The binder covers a mostly helical face of NAD(P)H-hydrate epimerase from a Lachnospiraceae bacterium. Leucines and aromatic rings lie exposed there, with glutamates toward one end and lysines toward the other, beside a short stretch of strand. The binder is a nanobody of 112 residues. Every structure and outcome here is predicted by computation, and none comes from an experiment.

Target sequence: MEEYFSGNLSVPLSDCRSKCLGKKLICVAGVGNNGGDGACIAGIIKEKAIKNVETQLIVCGNLEKASWEFLYQLSVYKKLGGNVKFYKEEGDLRKEALSIDDKKSVIIVDALFGTGLAREVAGSFAALIAEMNELKSEGAVVVAVDVPSGINTDNGKVMGIAAFADATITFGYNKKGLITKTGKEYAGRVIVKDIGIPEEAYRKVMNA

Starting nanobody: EVQLVESGGGLVQAGGSLRLSCVASGITFDGNVLAWYRQPPGNERDWVATIFDGVTTYADSVKGRFTVSRDNAKNTLYLQMNSLEPEDTATYYCWDAPYRIWGQGTLVTVSS

Structure prediction before any mutation:
Amino acid sequence: MEEYFSGNLSVPLSDCRSKCLGKKLICVAGVGNNGGDGACIAGIIKEKAIKNVETQLIVCGNLEKASWEFLYQLSVYKKLGGNVKFYKEEGDLRKEALSIDDKKSVIIVDALFGTGLAREVAGSFAALIAEMNELKSEGAVVVAVDVPSGINTDNGKVMGIAAFADATITFGYNKKGLITKTGKEYAGRVIVKDIGIPEEAYRKVMNA
Amino acid sequence: EVQLVESGGGLVQAGGSLRLSCVASGITFDGNVLAWYRQPPGNERDWVATIFDGVTTYADSVKGRFTVSRDNAKNTLYLQMNSLEPEDTATYYCWDAPYRIWGQGTLVTVSS
């Protein structure tokens, strides 16, 4: 699993990493498994960031409701010396971007919601998505984990509010909601990552 | 080997106080999400309190009476329990999120 997440931003590290990552990576994470994937990505960048890329994890949600996978990845990120803040009010994401004059050097990893979003986004999550979209309009690069947060994976509809991504790294297969007209507008470039099927077995199935 | 050892349980009268400790070996607590749970006799394990990086949260039933804290230098998690009620009678467990491990538990009995 970690190899697939580390590969989502991959071009060979020696060739493109500093160009692709900018100067600051801000991961916005919910407390479910999608947030765990986001925290994992932030941890990999923190551990392997040789070019002084600053990382910041912003958590939205209550830890007592968190998945076990999220709690594990949060703890790993913190042990790597990662900075963690909890989202409390509008402005909290923007404050983290303020130290970077050129917003094109800010990368935001959207890990709030993946598959399984069943209701419209509201409250603190809606405020956080709105901040992400404003920062993107100012030049920040947004990369969504699995699906842009707020997009219904079955039909591509916006569930209240959704994040506009420059790229979406989705796992297994491309989601039906990401190939709709609306889904494509929010997802940007969609990159599908295989989540564990051995390559030889996959080719046999696809060629048969 | 990773171990969590709880201590400080015992028999106490209603209205009394106890301080539970959980000492870790084989890991460091610094940076971990840590929690206390309790299992009343014949019931399931219930969440009591969580601590991460100075942020604490509590179950409604213990809020204002219990305080979770940690001493990273001693690799120890604490639960200060005040104004104890008979309903607080349970085996109390320490939990460490990154390793998904529990201690053996320490019994707290609150007599009326």

Residues are numbered sequentially along each chain, without an antibody numbering scheme. All changes are in the nanobody, and each design is built on and compared with the parent, the best design up to that point.

## Design 1: T28W/D30Y/G31W/V33Q

What happens when CDR1 takes three aromatic rings and a glutamine?

Prediction: With T28W/D30Y/G31W/V33Q, the modelled interface deteriorates sharply, and no reliable pose emerges. In the parent, T28 and D30 hydrogen-bond to target K79, while V33 rests against target L71. The loop may lack room for so much bulk, though no single change can be blamed.

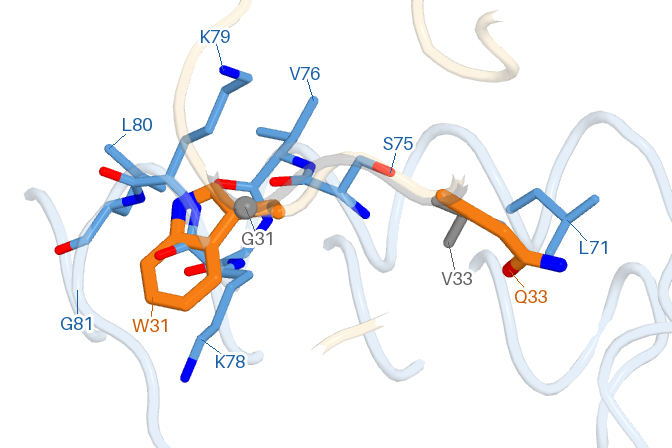
V33Q and G31W overlaid on the parent's pose near target L71, S75, K78 and K79, with old side chains gray, new ones orange and target residues blue. Here and below, any dashes link polar atoms that lie close in one sampled model; the text follows the consensus of the predictions, so the two can differ.

## Design 2: T28I/G31L/N32M/W95I

How do aliphatic side chains fare in CDR1 and CDR3?

Prediction: T28I/G31L/N32M/W95I makes the modelled interface much worse, leaving the binder's position uncertain. The design removes the polar groups of T28 and N32, both bonded to target K79, and the W95 ring that lies against target W68 and L71. Any of these losses could contribute.

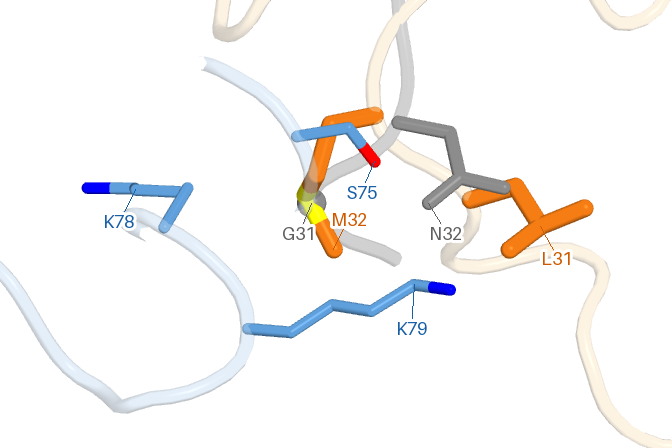
N32M and G31L beside target S75, K78 and K79.

## Design 3: V33A

What does trimming a valine in CDR1 do?

Prediction: V33A improves the modelled interface greatly and becomes the parent. Alanine still touches target L71 and keeps the backbone hydrogen bond to target S75. Framework residues now reach target W68, Y37 with a hydrogen bond and W102 by packing, while binder P98 leaves target Y72 and binder R100 leaves W68. The smaller side chain probably lets the nanobody settle differently against the helix.

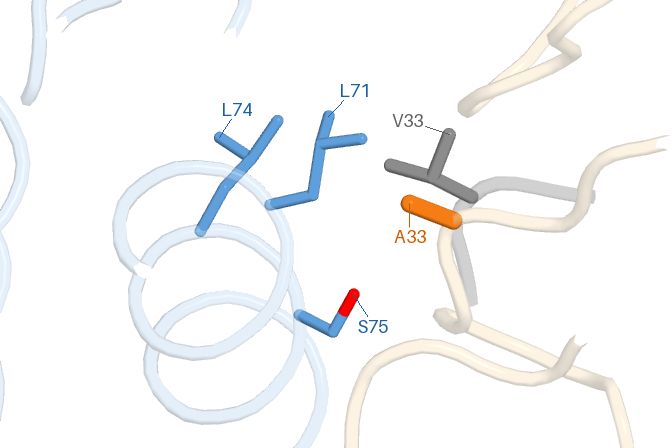
V33A with target L71, L74 and S75.

## Design 4: D30T/G31S/F52L/R100I

What follows from changing all three CDRs together?

Prediction: The modelled interface deteriorates badly under D30T/G31S/F52L/R100I, with no dependable pose. The parent's F52, in CDR2, sits among target L74, K78, V84 and F86, and its R100, in CDR3, forms a salt bridge with target E69. Both ring and charge go at once, so their effects cannot be separated from each other or from the CDR1 changes.

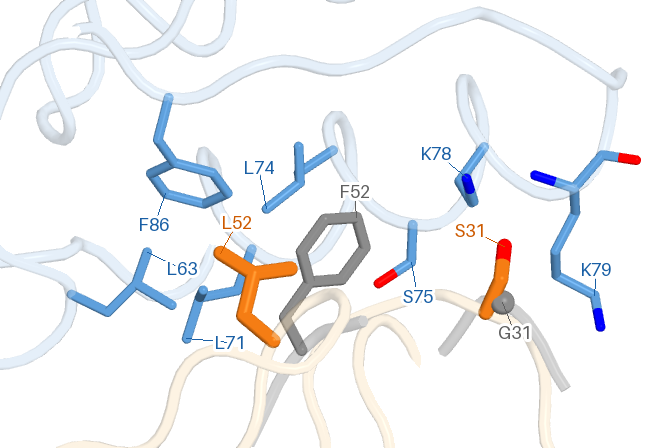
F52L and G31S overlaid on the parent's pose near target L74, K78, K79 and F86.

## Design 5: N32W

How does tryptophan compare with asparagine at CDR1 position 32?

Prediction: N32W brings a large deterioration of the modelled interface. The indole lies against target S75, V76 and K79, but the hydrogen bond that asparagine makes to K79 disappears. Binder T28 also loses a hydrogen bond to K79, and binder P98 loses its packing with S75. The ring seems to disturb more than its new contacts repay.

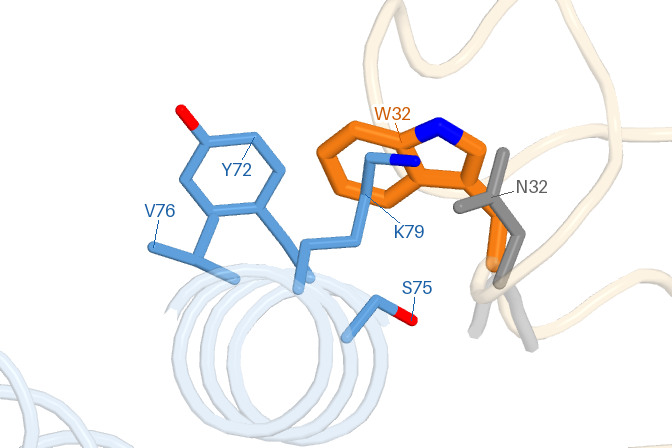
N32W with target Y72, S75, V76 and K79.

## Design 6: G31K/F52I/Y99W/R100L

What if a lysine enters CDR1 while CDR2 and CDR3 take new hydrophobic residues?

Prediction: For G31K/F52I/Y99W/R100L the modelled interface is far poorer, and the pose is unresolved. G31 only grazes target S75, K78 and K79, so a lysine there could meet like charges. The F52 ring and the R100 salt bridge are also removed, whereas Y99 has no lasting target contact to lose.

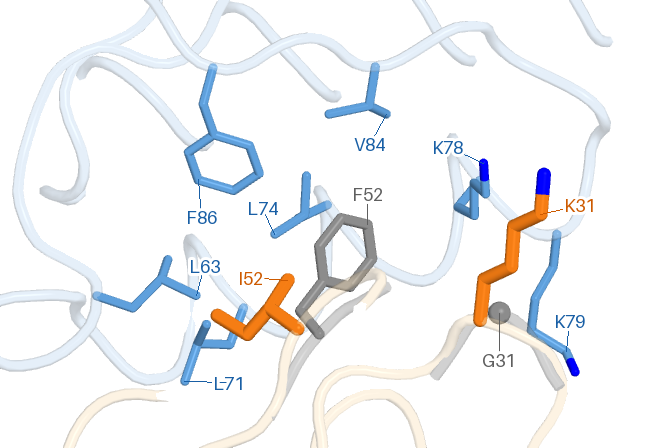
F52I and G31K overlaid on the parent's pose near target L74, K78, K79 and F86.

## Design 7: R100Y

What does a tyrosine do in place of the CDR3 arginine?

Prediction: With R100Y, the modelled interface deteriorates steeply. Arginine pairs with target E69 and leans on target Y72. Tyrosine gives up the salt bridge, hydrogen-bonds to the backbone of target W68, and packs against target W68, Y72, V205 and M206. The contacts spread wider without helping, and this design alone cannot show whether the lost charge is the cause.

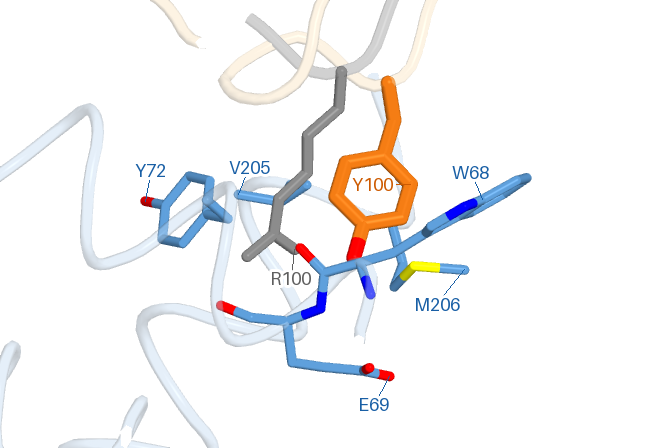
R100Y with target W68, E69, Y72, V205 and M206.

## Design 8: T57N

How does one polar residue substitute for another in CDR2?

Prediction: T57N leaves the modelled interface much worse. Threonine packs against target L63 and E64; asparagine keeps L63, loses E64 and adds a hydrogen bond to target N62. Binder T28 also drops a hydrogen bond to target K79. These modest shifts do not readily explain so large an effect.

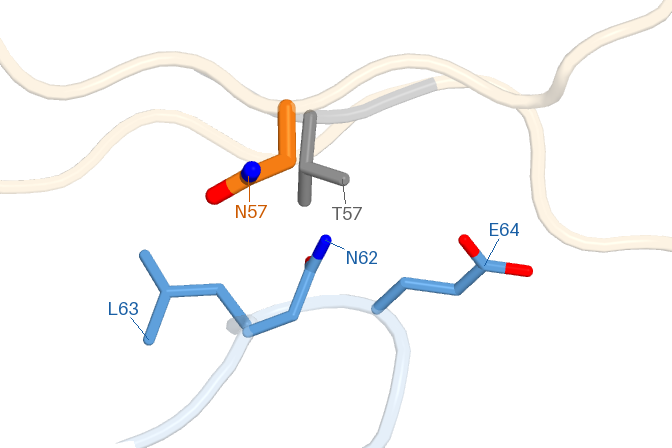
T57N with target N62, L63 and E64.

## Design 9: A33F/V55Y/W95Q/Y99E

What happens when CDR1 and CDR2 gain rings and CDR3 gives them up?

Prediction: A33F/V55Y/W95Q/Y99E causes the modelled interface to deteriorate severely, and no trustworthy pose is found. Phenylalanine adds bulk beside target L71, where shrinking the side chain helps, and glutamine replaces the tryptophan covering target W68 and L71. Both are plausible causes, as is enlarging V55 next to target F86.

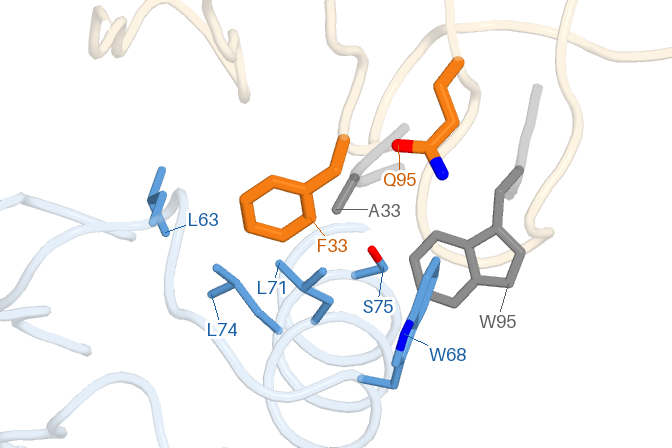
A33F and W95Q among target L63, W68, L71, L74 and S75.

## Design 10: P98V

What comes of exchanging the CDR3 proline for valine?

Prediction: The modelled interface improves with P98V, which joins V33A in the new parent. Proline presses against target S75, whereas valine only brushes target Y72, S75 and K79. The contacts do not account for the gain. Releasing proline's constraint on the backbone may let the loop sit more comfortably.

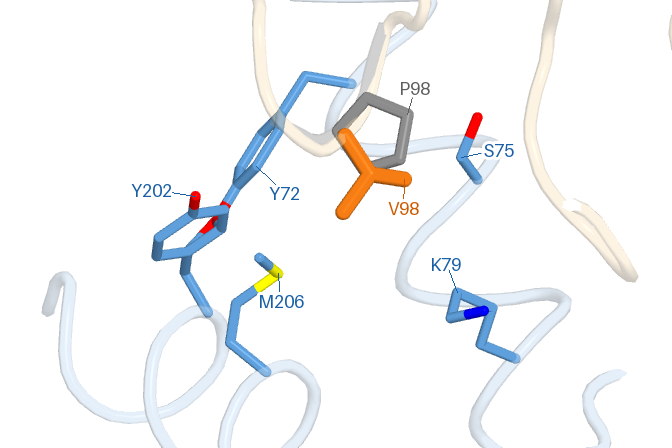
P98V near target Y72, S75 and K79, with the old binder overlaid on the new pose.

## Design 11: T28R/G31K/F52R/R100G

How does the target receive more positive charge in CDR1 and CDR2?

Prediction: T28R/G31K/F52R/R100G yields a far worse modelled interface with no settled pose. All three new basic residues replace ones that lie by target K78 or K79, so repulsion is a reasonable guess. The design also loses the F52 ring and the R100 contacts with target E69 and Y72.

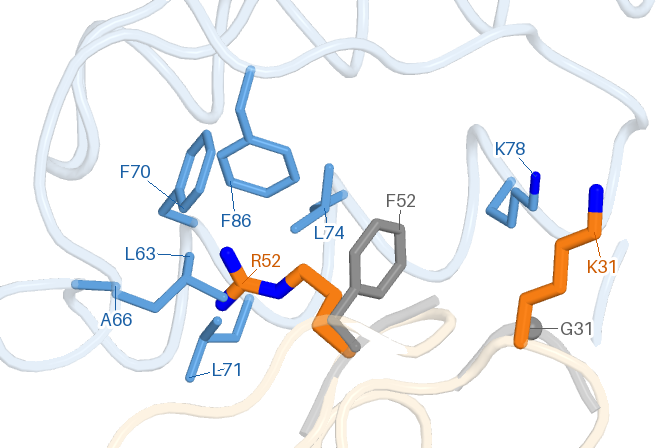
F52R and G31K overlaid on the parent's pose near target L71, L74, K78 and F86.

## Design 12: D53E

What does lengthening the CDR2 acid by one carbon do?

Prediction: On its own, D53E makes the modelled interface deteriorate markedly. Glutamate keeps aspartate's salt bridge with target K78 and also packs along that lysine, while binder V55 gains contact with target L63. Nothing in these contacts explains the decline.

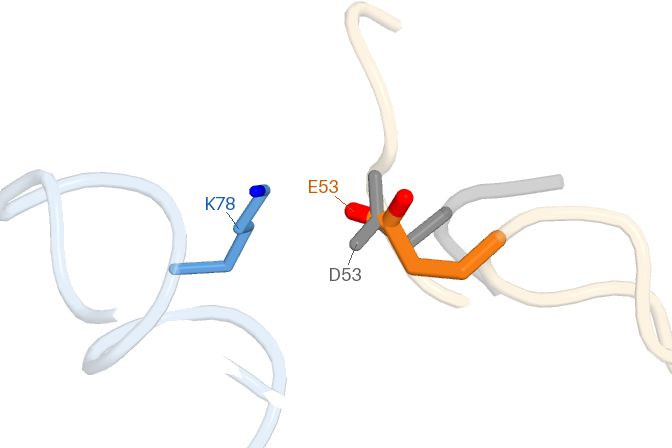
D53E with target K78.

## Design 13: T57S/Y58F/Y99E/R100W

What if two conservative CDR2 changes accompany an acid and a tryptophan in CDR3?

Prediction: The modelled interface holds about level with T57S/Y58F/Y99E/R100W, and the parent stays. Serine keeps the contacts threonine now makes with target N62 and L63, adding a hydrogen bond to the backbone of target E64. Binder T50 and V55 also reach L63. Tryptophan trades the salt bridge for packing against target W68, E69, Y72 and M206. Binder positions 58 and 99 touch little or nothing, before or after. Gains and losses may be cancelling.

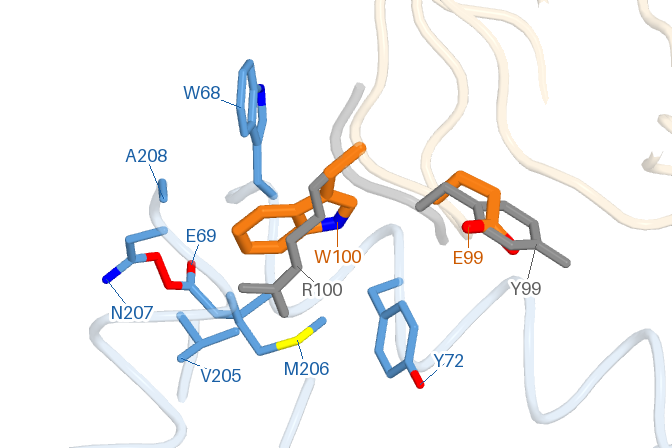
R100W and Y99E near target W68, E69, Y72 and M206.

## Design 14: D30W/A33Q/T57R/R100V

How do longer side chains in CDR1 and CDR2 combine with a shorter one in CDR3?

Prediction: Under D30W/A33Q/T57R/R100V the modelled interface deteriorates heavily, and the binder cannot be placed reliably. The parent's contacts at these positions run from target N62 and L63, past E69 and L71, to K79. Once again a poor design has a large residue at binder position 33, which fits crowding there without proving it.

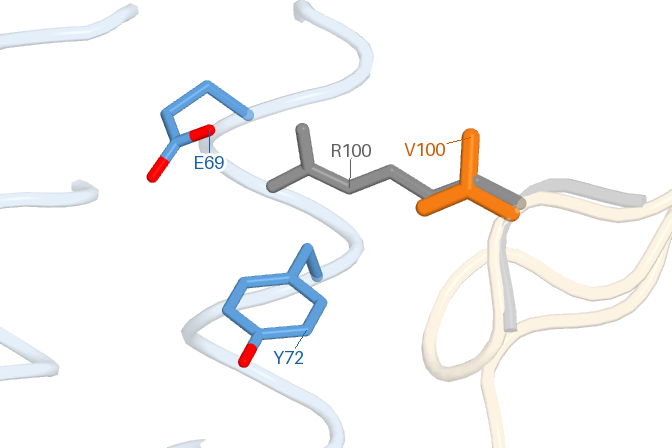
R100V overlaid on the parent's pose beside target E69 and Y72.

## Design 15: F52L

What does leucine alone do in place of the CDR2 phenylalanine?

Prediction: F52L is enough to make the modelled interface far worse, with no credible pose remaining. Leucine is hydrophobic too, but probably cannot fill the space that the flat ring occupies among target L74, K78, V84 and F86. This may also help explain designs 4, 6 and 11, each of which replaces F52.

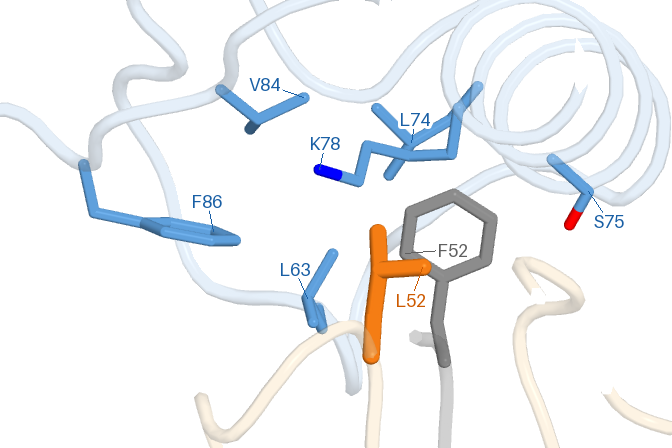
F52L among target L74, K78, V84 and F86.

## Design 16: R100P

What happens with proline at CDR3 position 100?

Prediction: R100P leaves the modelled interface essentially unchanged, so the parent is retained. The salt bridge with target E69 and the packing against target Y72 both vanish, and proline makes no lasting contact in return. The salt bridge therefore looks dispensable in this parent, and its loss is a doubtful explanation for the R100Y result.

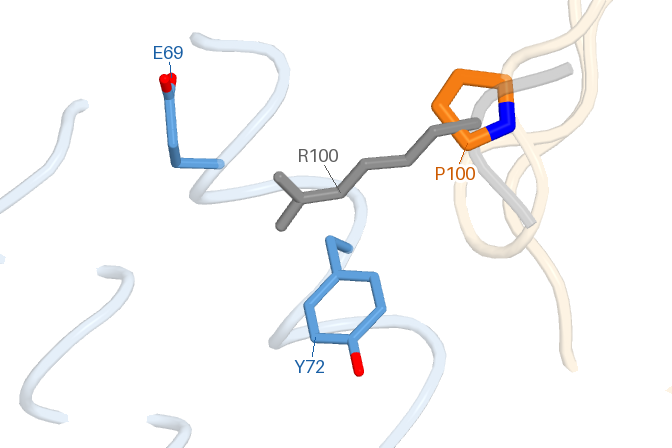
R100P with target E69 and Y72.

## Design 17: D30S/N32S/D53E/Y99L

How do two CDR1 serines work alongside a CDR2 glutamate and a CDR3 leucine?

Prediction: With D30S/N32S/D53E/Y99L, the modelled interface is about as good as before, and the parent stands. Both serines preserve hydrogen bonds to target K79, S30 through a backbone contact. Binder V98 now packs against K79, which position 32 no longer does. E53 pairs with target K78, and L99 stays clear of the target. The penalty of D53E alone is not seen, so its effect apparently depends on the accompanying changes.

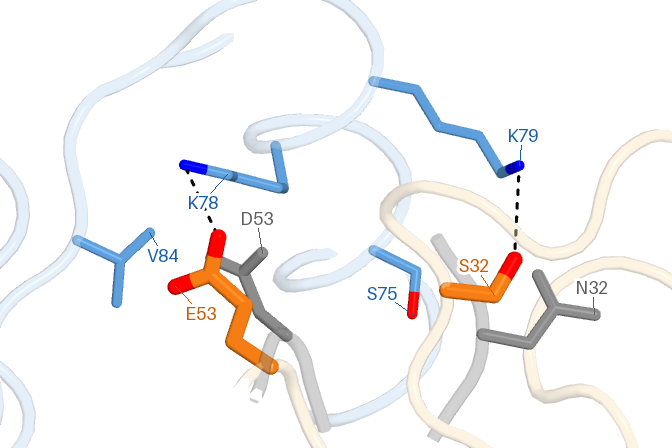
N32S and D53E near target S75, K78, K79 and V84.

## Design 18: N32S/D53E/V55E/V98Y

What if the same serine at 32 and glutamate at 53 come with another CDR2 acid and a CDR3 tyrosine?

Prediction: N32S/D53E/V55E/V98Y improves the modelled interface and becomes the parent. S32 keeps the hydrogen bond to target K79, and E53 the salt bridge with target K78. E55 still lies against target F86 and adds a salt bridge with target K88. Y98 packs against target S75, V76 and K79, where valine makes only glancing contact. Comparison with design 17 points toward these last two changes, but neither is tested alone.

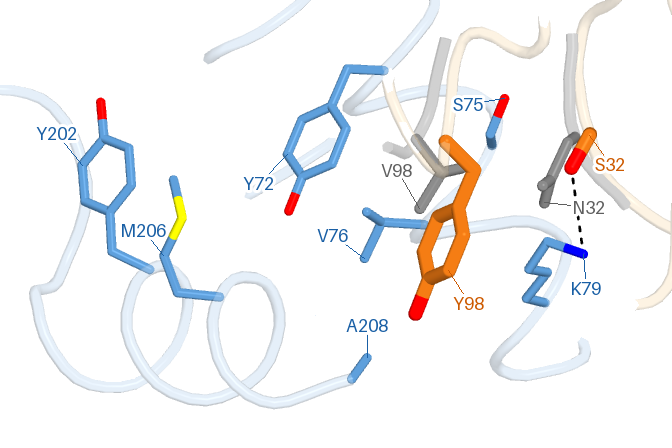
V98Y and N32S near target Y72, S75, V76 and K79.

## The resulting nanobody

Design 18 is the best overall. It differs from the start by N32S/V33A/D53E/V55E/P98Y, and its modelled interface is much improved and confidently predicted.

Final sequence: EVQLVESGGGLVQAGGSLRLSCVASGITFDGSALAWYRQPPGNERDWVATIFEGETTYADSVKGRFTVSRDNAKNTLYLQMNSLEPEDTATYYCWDAYYRIWGQGTLVTVSS

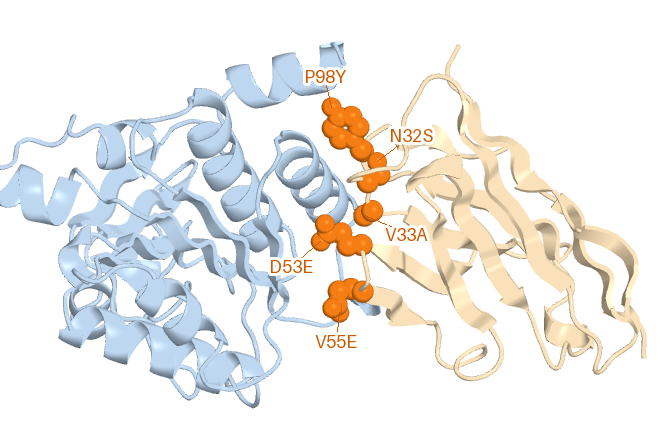
The whole final complex, with the target pale blue, the binder pale orange and side chains that differ from the start as orange spheres.

## What this target wants

The predictions favor an aromatic ring at binder position 52, seated among target L74, K78, V84 and F86, and a small residue at 33, against target L71. Single changes support both. Binder Y37, W95 and W102 gather around target W68, although none is tested alone.

Around the target's lysines, the favored design places a small hydrogen-bonding residue at binder position 32 for K79, and acids at 53 and 55 for K78 and K88. Glutamate at 53 is tolerated only in combination. At binder position 98, valine does better than proline, and tyrosine belongs to the best set of changes. Position 100 can do without its salt bridge, and position 99 makes no steady contact.

The predictions argue against replacing F52, against tryptophan at 32, asparagine at 57 and tyrosine at 100, and, less directly, against bulk at 33 or positive charge facing the target's lysines. Extra contacts alone are a poor guide to whether the modelled interface improves.